The target is the Holliday junction branch migration complex subunit RuvA from the Parcubacteria group: MISYLQGKILQKNDKAVILLAGSIGWQVFCNQHTLDKIKQNGELVKLYTFLSVQEYQMSLFGFLDHQELELFEKLIQVNGVGPRMALNVLDCANWSAVEQAIASSDEKFLCQAKGVGQKLAQKIIVELKPEMVVLASAKTKSQLTTGNSDINTAATEALMALGYKKAEAQGAVRQISGKFKNVDEVVREALRILGS

The starting binder is a nanobody, numbered sequentially: QVQLVESGGGLVRTGGSLRLSCAASGSDSSIYRAKWYRQAPGLQREWIATIQRNGYARYASSVEGRFTGSRENEETVYLYLNNLEPEDTAVYYCEVVTVSGDPSYWGQGTQVTVSS

Co-folded model of the target and the binder:
Amino acid sequence: MISYLQGKILQKNDKAVILLAGSIGWQVFCNQHTLDKIKQNGELVKLYTFLSVQEYQMSLFGFLDHQELELFEKLIQVNGVGPRMALNVLDCANWSAVEQAIASSDEKFLCQAKGVGQKLAQKIIVELKPEMVVLASAKTKSQLTTGNSDINTAATEALMALGYKKAEAQGAVRQISGKFKNVDEVVREALRILGS
Amino acid sequence: QVQLVESGGGLVRTGGSLRLSCAASGSDSSIYRAKWYRQAPGLQREWIATIQRNGYARYASSVEGRFTGSRENEETVYLYLNNLEPEDTAVYYCEVVTVSGDPSYWGQGTQVTVSS
Repeated sequence: MISYLQGKILQKNDKAVILLAGSIGWQVFCNQHTLDKIKQNGELVKLYTFLSVQEYQMSLFGFLDHQELELFEKLIQVNGVGPRMALNVLDCANWSAVEQAIASSDEKFLCQAKGVGQKLAQKIIVELKPEMVVLASAKTKSQLTTGNSDINTAATEALMALGYKKAEAQGAVRQISGKFKNVDEVVREALRILGS
Repeated sequence: QVQLVESGGGLVRTGGSLRLSCAASGSDSSIYRAKWYRQAPGLQREWIATIQRNGYARYASSVEGRFTGSRENEETVYLYLNNLEPEDTAVYYCEVVTVSGDPSYWGQGTQVTVSS
């Protein structure tokens, strides 16, 4: 509903800004990095926003980068991840590194966010990883880990999604590492090894 | 509760380097997030760096490329100040949020003076 605001900053605290758009002061909750970047110097601030509507409260969340808003929206779709927790996840690193952590099943990275335990981190990864792997592989060469590790990681995660323990999946994938160039082939052959 | 001590400030020549330290002590003093600020005489306090729990750091444009933040351990963070200029003269503060607590804690500040 409200997806963009532009105006001057009337107030800023440790959680939110009051952004004056026309004659209206909007309270917009932001993560810590966004708050640090926003200056109270009279210049215009532009925020991509998300309106959260609950039974007794409406809250606006604001982001400097549209991709960060998109990742926020994905995070809150996971059951157990509310807006505040999603902001904590987005404070762990820039949004592209958060996407990379999800794509690489980095549970330890996610668990560093306040309120995110191991079980919730695993849930975030399971639910969002298919969306992240495509995006992560298209982003930049400087974030590429080139070679077999991307294929092996994707195959391991597919096996874990099928119910195998990480150690079992990694072991099977390691036995066939380098023999195939396609994730589907690695998964198929690893399943044959695990099913024997 | 939690007490913060900044250290490592001092007098240095233009082009010199310093390492600032922010050490938390007390019960439940593990650092979740640390921020570095500075305040030059007659100016408002300026955010300069944030160091996350996982070690990722972000910087204000005024110091990016010259300053580096890092974690020593769960209770200590550093700010490395390189290629210092007279304009970097300020009192440097750290603000910490602990893993277990809100609100944030502030240190007393450490003076950095860069001579020409």

Every structure and binding outcome here is computed rather than measured.

## Variant 1

Is the Q52Y variant predicted to bind more strongly than the starting design? No, it appears to bind far more weakly. Gln52, in the binder's CDR2, hydrogen-bonds to the backbone of target Asp91, whereas the variant has no reliable docked structure. The bulky ring may fit poorly among its present neighbors.

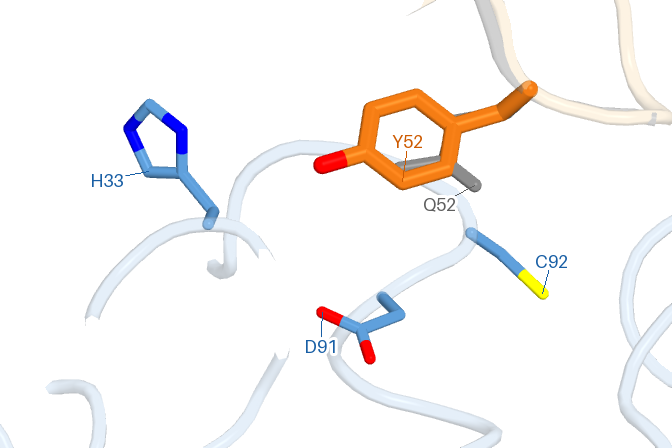
Q52Y overlaid on the earlier pose near target His33, Asp91 and Cys92, with the old side chain gray, the new one orange and target residues blue. These views use one predicted model apiece and draw its polar contacts as dashes; the discussion ignores those that don't recur across predictions.

## Variant 2

Is combining R53K, N54D, Y56T and Y59F a predicted upgrade? No, a large downgrade, with no dependable pose. Among these CDR2 residues, Asn54 hydrogen-bonds to target Cys92 and Gln112, Tyr56 rests on target Ala93, and the others only graze RuvA. Disturbing those contacts may hurt, but no single mutation can be blamed.

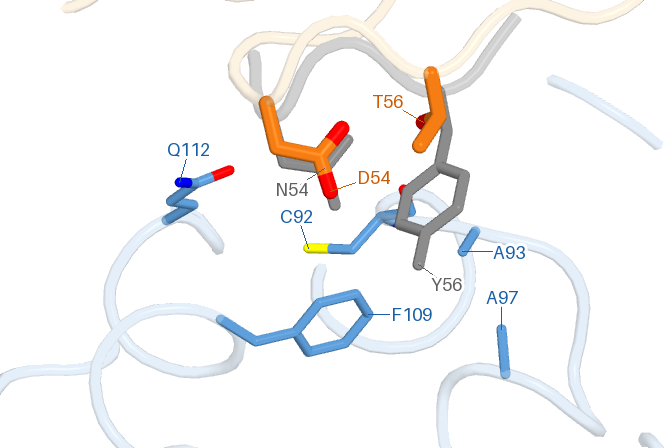
Y56T and N54D overlaid on the earlier pose near target Cys92, Ala93 and Gln112.

## Variant 3

What would you expect from Y32F, R33F, R58W and G101S together? Expect roughly unchanged binding. In CDR1, the phenylalanines keep the packing on target Lys114 and Gln32 but lose the hydrogen bonds. In CDR2, Trp58 gives up arginine's bonds to target His33, Asp91 and Ala93, instead bonding to Asp36 and packing on Gln32 and His33. CDR3 position 101 stays peripheral. Gains and losses may cancel.

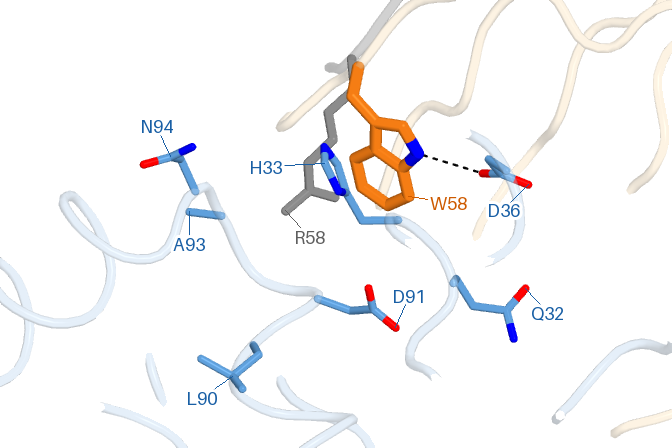
R58W near target Gln32, His33 and Asp36.

## Variant 4

Is R58Y predicted to make a poorer binder than the starting design? No, a better one, and it becomes the current lead. Tyr58 drops arginine's bonds to the target's Asp91 and Ala93 backbone, but packs on His33 and Asp36 and hydrogen-bonds to both, at His33 through the backbone. A ring tipped with a hydroxyl seems well suited to this helix.

Elsewhere, the backbone of binder Tyr59 gains a bond to target Lys37, while binder Trp47 and Asn54 lose bonds to target Asp36 and Gln112, respectively.

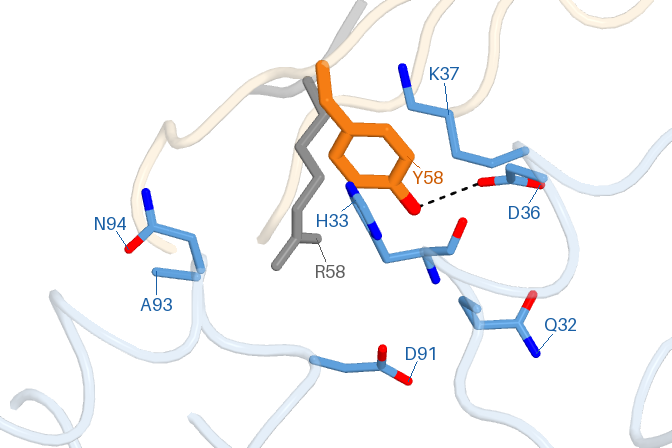
R58Y near target His33, Asp36 and Asp91.

## Variant 5

Is the variant with Y32K, R33P, N54R and V97L predicted to bind more strongly? No, far more weakly, and its placement is uncertain. The lead's Tyr32, Arg33 and Asn54 contact target Lys114, Gln32 and Cys92, respectively; Val97 has no lasting contact. Proline could distort CDR1, and a new lysine could repel target Lys114, but neither effect is isolated.

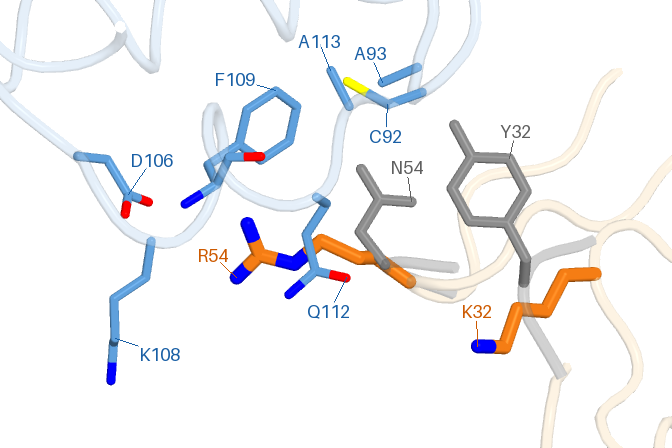
N54R and Y32K with target residues including Cys92, Phe109 and Gln112.

## Variant 6

Is R53K an upgrade in the predictions? No, more of a sidegrade, so it is not kept. Binder Arg53 lies against target Gln112, while lysine makes no persistent contact. Binder Asn54 and Tyr56 pick up hydrogen bonds to target Gln112 and Asn94, perhaps compensating.

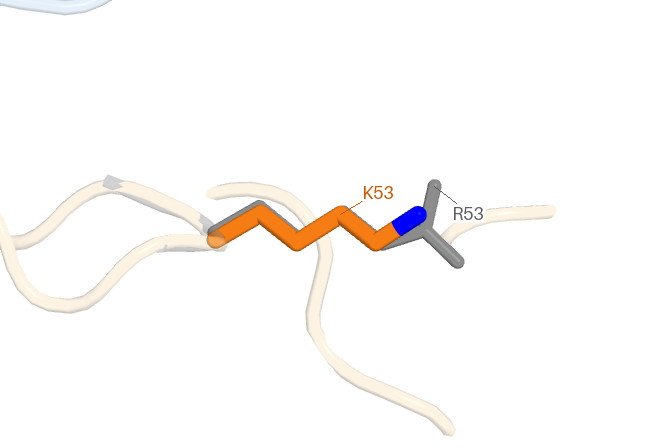
R53K with the old binder overlaid on the new pose and no target residue close enough to draw.

## Variant 7

What would you expect if V99A were applied? Expect about the same binding, leaving the lead in place. Neither side chain at this CDR3 position consistently touches RuvA. Binder Tyr56 gains a bond to target Asn94, and binder Asp102 loses its salt bridge to target Lys114.

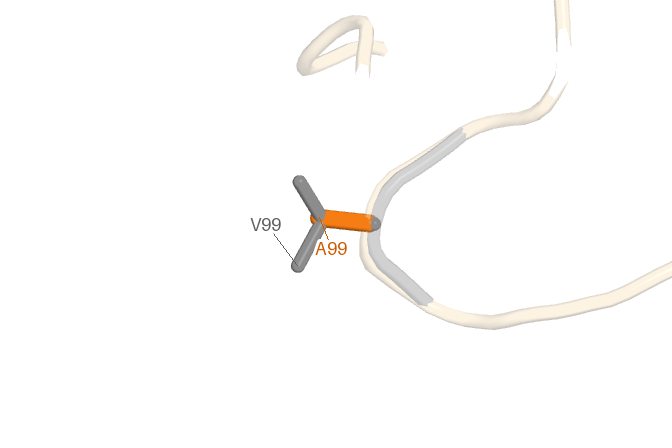
V99A with the old binder overlaid on the new pose and no target residue within drawing range.

## Variant 8

Is Y58V predicted to be a poorer binder than the current lead? Yes, much poorer, with no trustworthy pose. Valine is short and has no hydroxyl, so it probably cannot replace tyrosine's packing and hydrogen bonds at target His33 and Asp36.

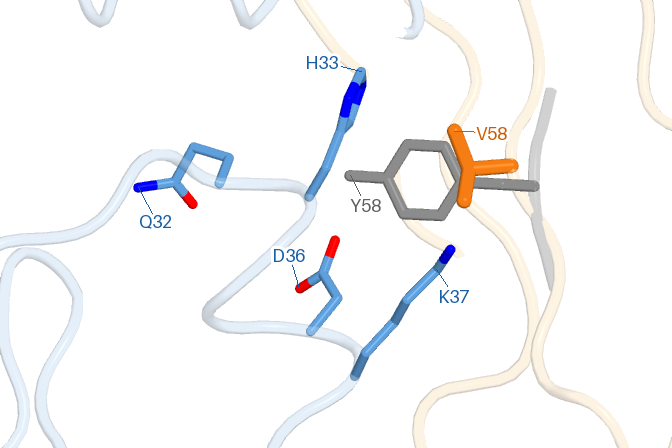
Y58V near target His33, Asp36 and Lys37.

## Variant 9

Is R33K predicted to strengthen binding? No, it appears to weaken it greatly. Binder Arg33 packs on target Gln32, whereas lysine forms a salt bridge with target Asp91, and binder Tyr58 loses its bond to the target's His33 backbone. Keeping the charge is not enough; arginine's broad, flat end may suit Gln32 better.

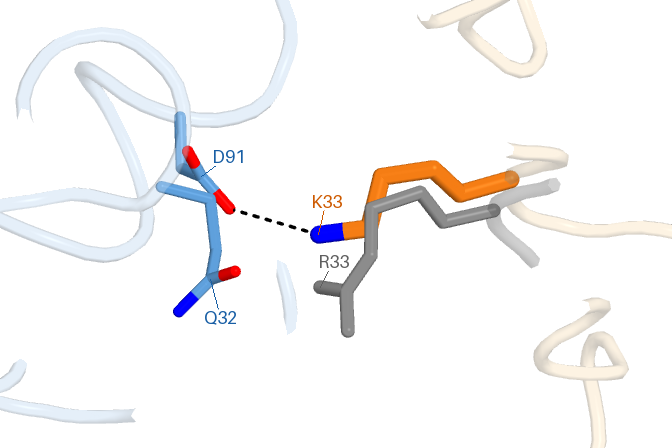
R33K near target Gln32 and Asp91.

## Variant 10

Is Y56R a predicted upgrade? No, a downgrade. The binder's Tyr56 ring lies on target Ala93, while arginine only brushes target Ala97. A flexible, charged chain is probably a poorer cover for that small nonpolar patch.

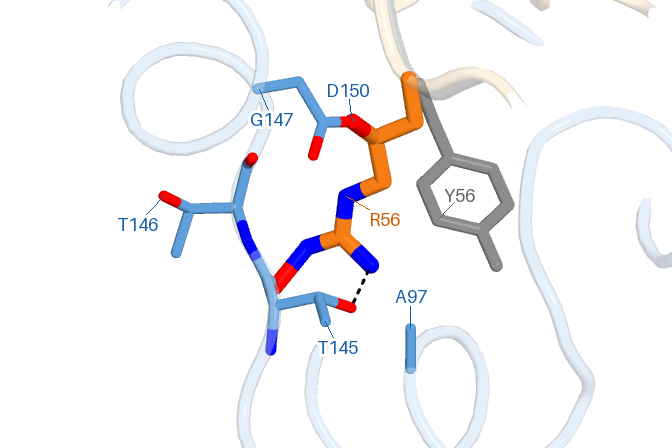
Y56R near target Ala97, Thr146 and Asp150, with the old binder overlaid on the new pose.

## Variant 11

What would you expect from K35Y, Y59Q, V97R and G101P together? Expect far weaker binding, with no credible docking. The lead's Lys35, in CDR1, hydrogen-bonds to target Gln32 and forms a salt bridge with Asp36. Binder Tyr59 bonds through its backbone, and the CDR3 positions contribute little contact. Losing the charge pair is a plausible cause, though it is not tested alone.

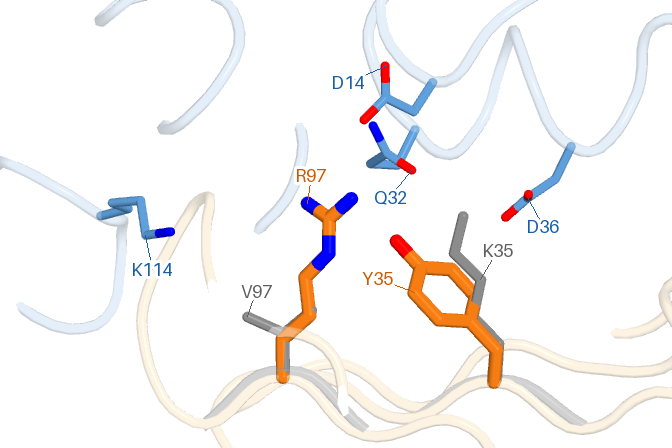
K35Y and V97R overlaid on the earlier pose near target Gln32, Asp36 and Lys114.

## Variant 12

Is Y58P predicted to bind more poorly than the current lead? Yes, far more poorly. Tyrosine's grip on target His33 and Asp36 shrinks to a glancing touch on His33, and binder Tyr59 loses its bond to target Lys37. Like valine, proline seems to lack the reach, and it may also strain the backbone.

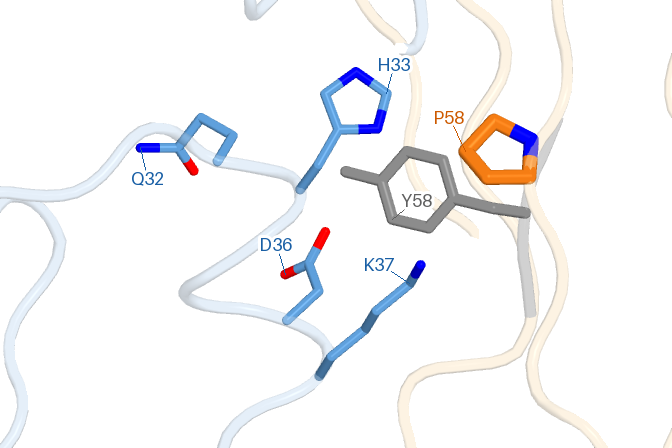
Y58P near target His33, Asp36 and Lys37.

## Variant 13

Is the variant with T50Y, Q52V, Y56T and Y59D predicted to bind more strongly? No, much more weakly, with no well-defined complex. In the lead's CDR2, Thr50 bonds to target Asp36, Gln52 to the Asp91 and Ala93 backbone, and Tyr59 to Lys37, while Tyr56 covers Ala93. With so much altered, the cause cannot be singled out.

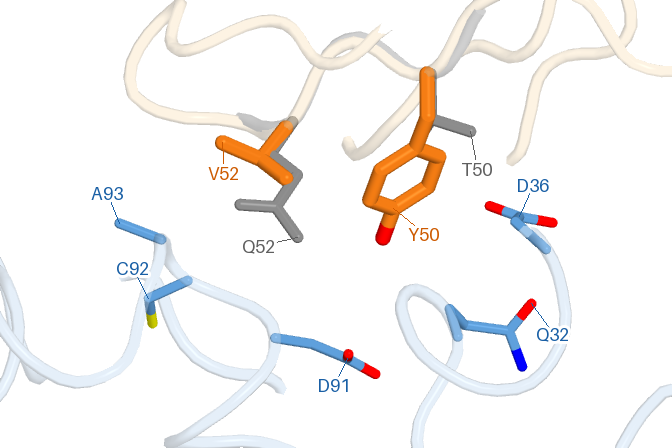
Q52V and T50Y overlaid on the earlier pose near target Asp36, Asp91 and Ala93.

## Variant 14

Is Q52M a predicted upgrade? Yes, and it becomes the current lead. Methionine trades glutamine's hydrogen bonds to the target backbone for packing on Asp91. Binder Tyr56 also gains packing on target Cys92 and a bond to the Asn94 backbone. A flexible, nonpolar chain may let CDR2 settle more snugly.

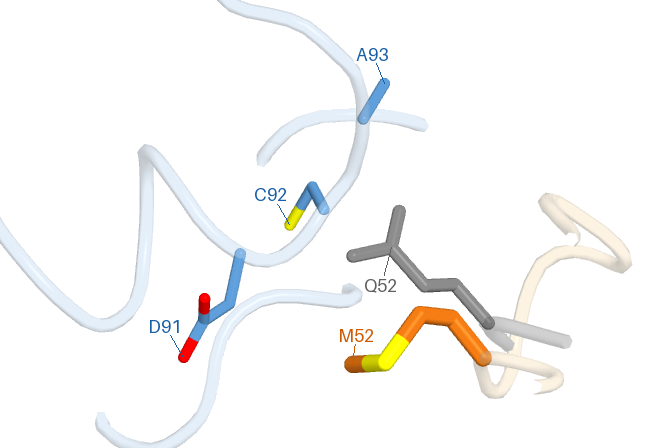
Q52M near target Asp91, Cys92 and Ala93.

## Variant 15

What would you expect from Y32F, A34T, M52Y and N54W together? Expect stronger binding, probably; all are carried forward. Binder Trp54 keeps asparagine's bond to the target's Cys92 backbone and its packing on Gln112, adding packing on Cys92 and a bond to Gln112. Binder Phe32 and Tyr52 touch RuvA only lightly, and position 34 still makes no regular contact. The bonds from binder positions 32 and 102 to target Lys114 disappear.

Tryptophan's broad ring is a likely contributor, but its effect is not isolated. Tyr52, costly in the starting design, is tolerated here, so its effect apparently depends on its surroundings.

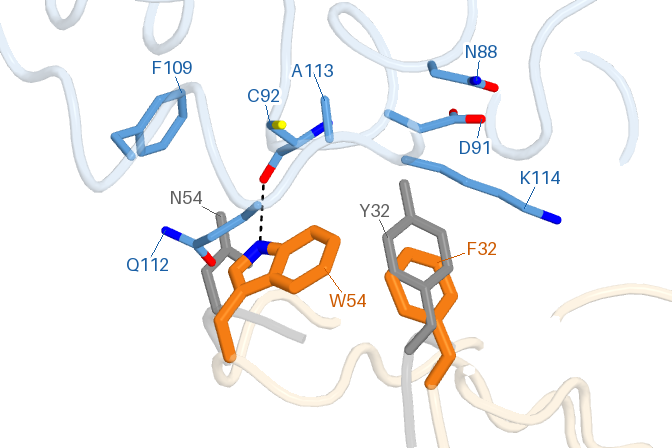
N54W and Y32F near target Cys92, Gln112 and Lys114.

## What RuvA wants from a binder

The best design overall, predicted to bind far better than the start, carries Y32F, A34T, Q52Y, N54W and R58Y: QVQLVESGGGLVRTGGSLRLSCAASGSDSSIFRTKWYRQAPGLQREWIATIYRWGYAYYASSVEGRFTGSRENEETVYLYLNNLEPEDTAVYYCEVVTVSGDPSYWGQGTQVTVSS

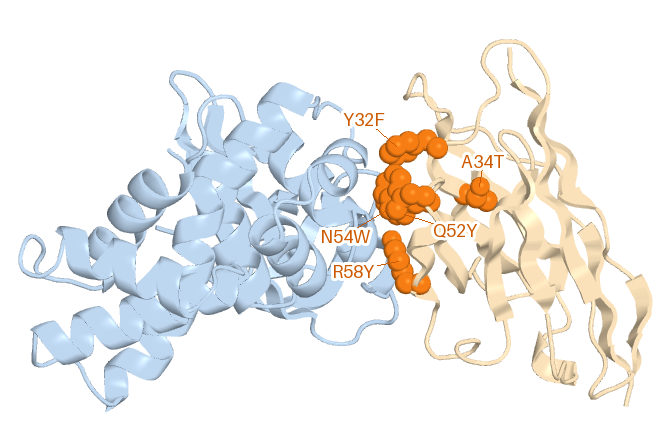
The final complex, with the target pale blue, the binder pale orange and side chains that differ from the start as orange spheres.

Along the target helix from Gln32 to Lys37, the predictions favor a long side chain that both packs and hydrogen-bonds at binder position 58, with tyrosine the best tried. They also favor keeping binder Arg33 against target Gln32. Binder Lys35 and Thr50 supply a charge partner and a hydrogen bond for target Asp36, backed by framework Trp47 and the Tyr59 backbone at target Lys37, although none of these is tested alone.

Around target Asp91 to Asn94 and Gln112, the predictions favor packing: tyrosine at binder position 56, and either methionine at 52 or the final combination containing Tyr52 and Trp54. Binder positions 53 and 99 tolerate the modest changes tried, and bonds to target Lys114 appear dispensable.

The predictions argue against valine or proline at binder position 58, lysine at 33, arginine at 56, and tyrosine at 52 in the otherwise unchanged starting design.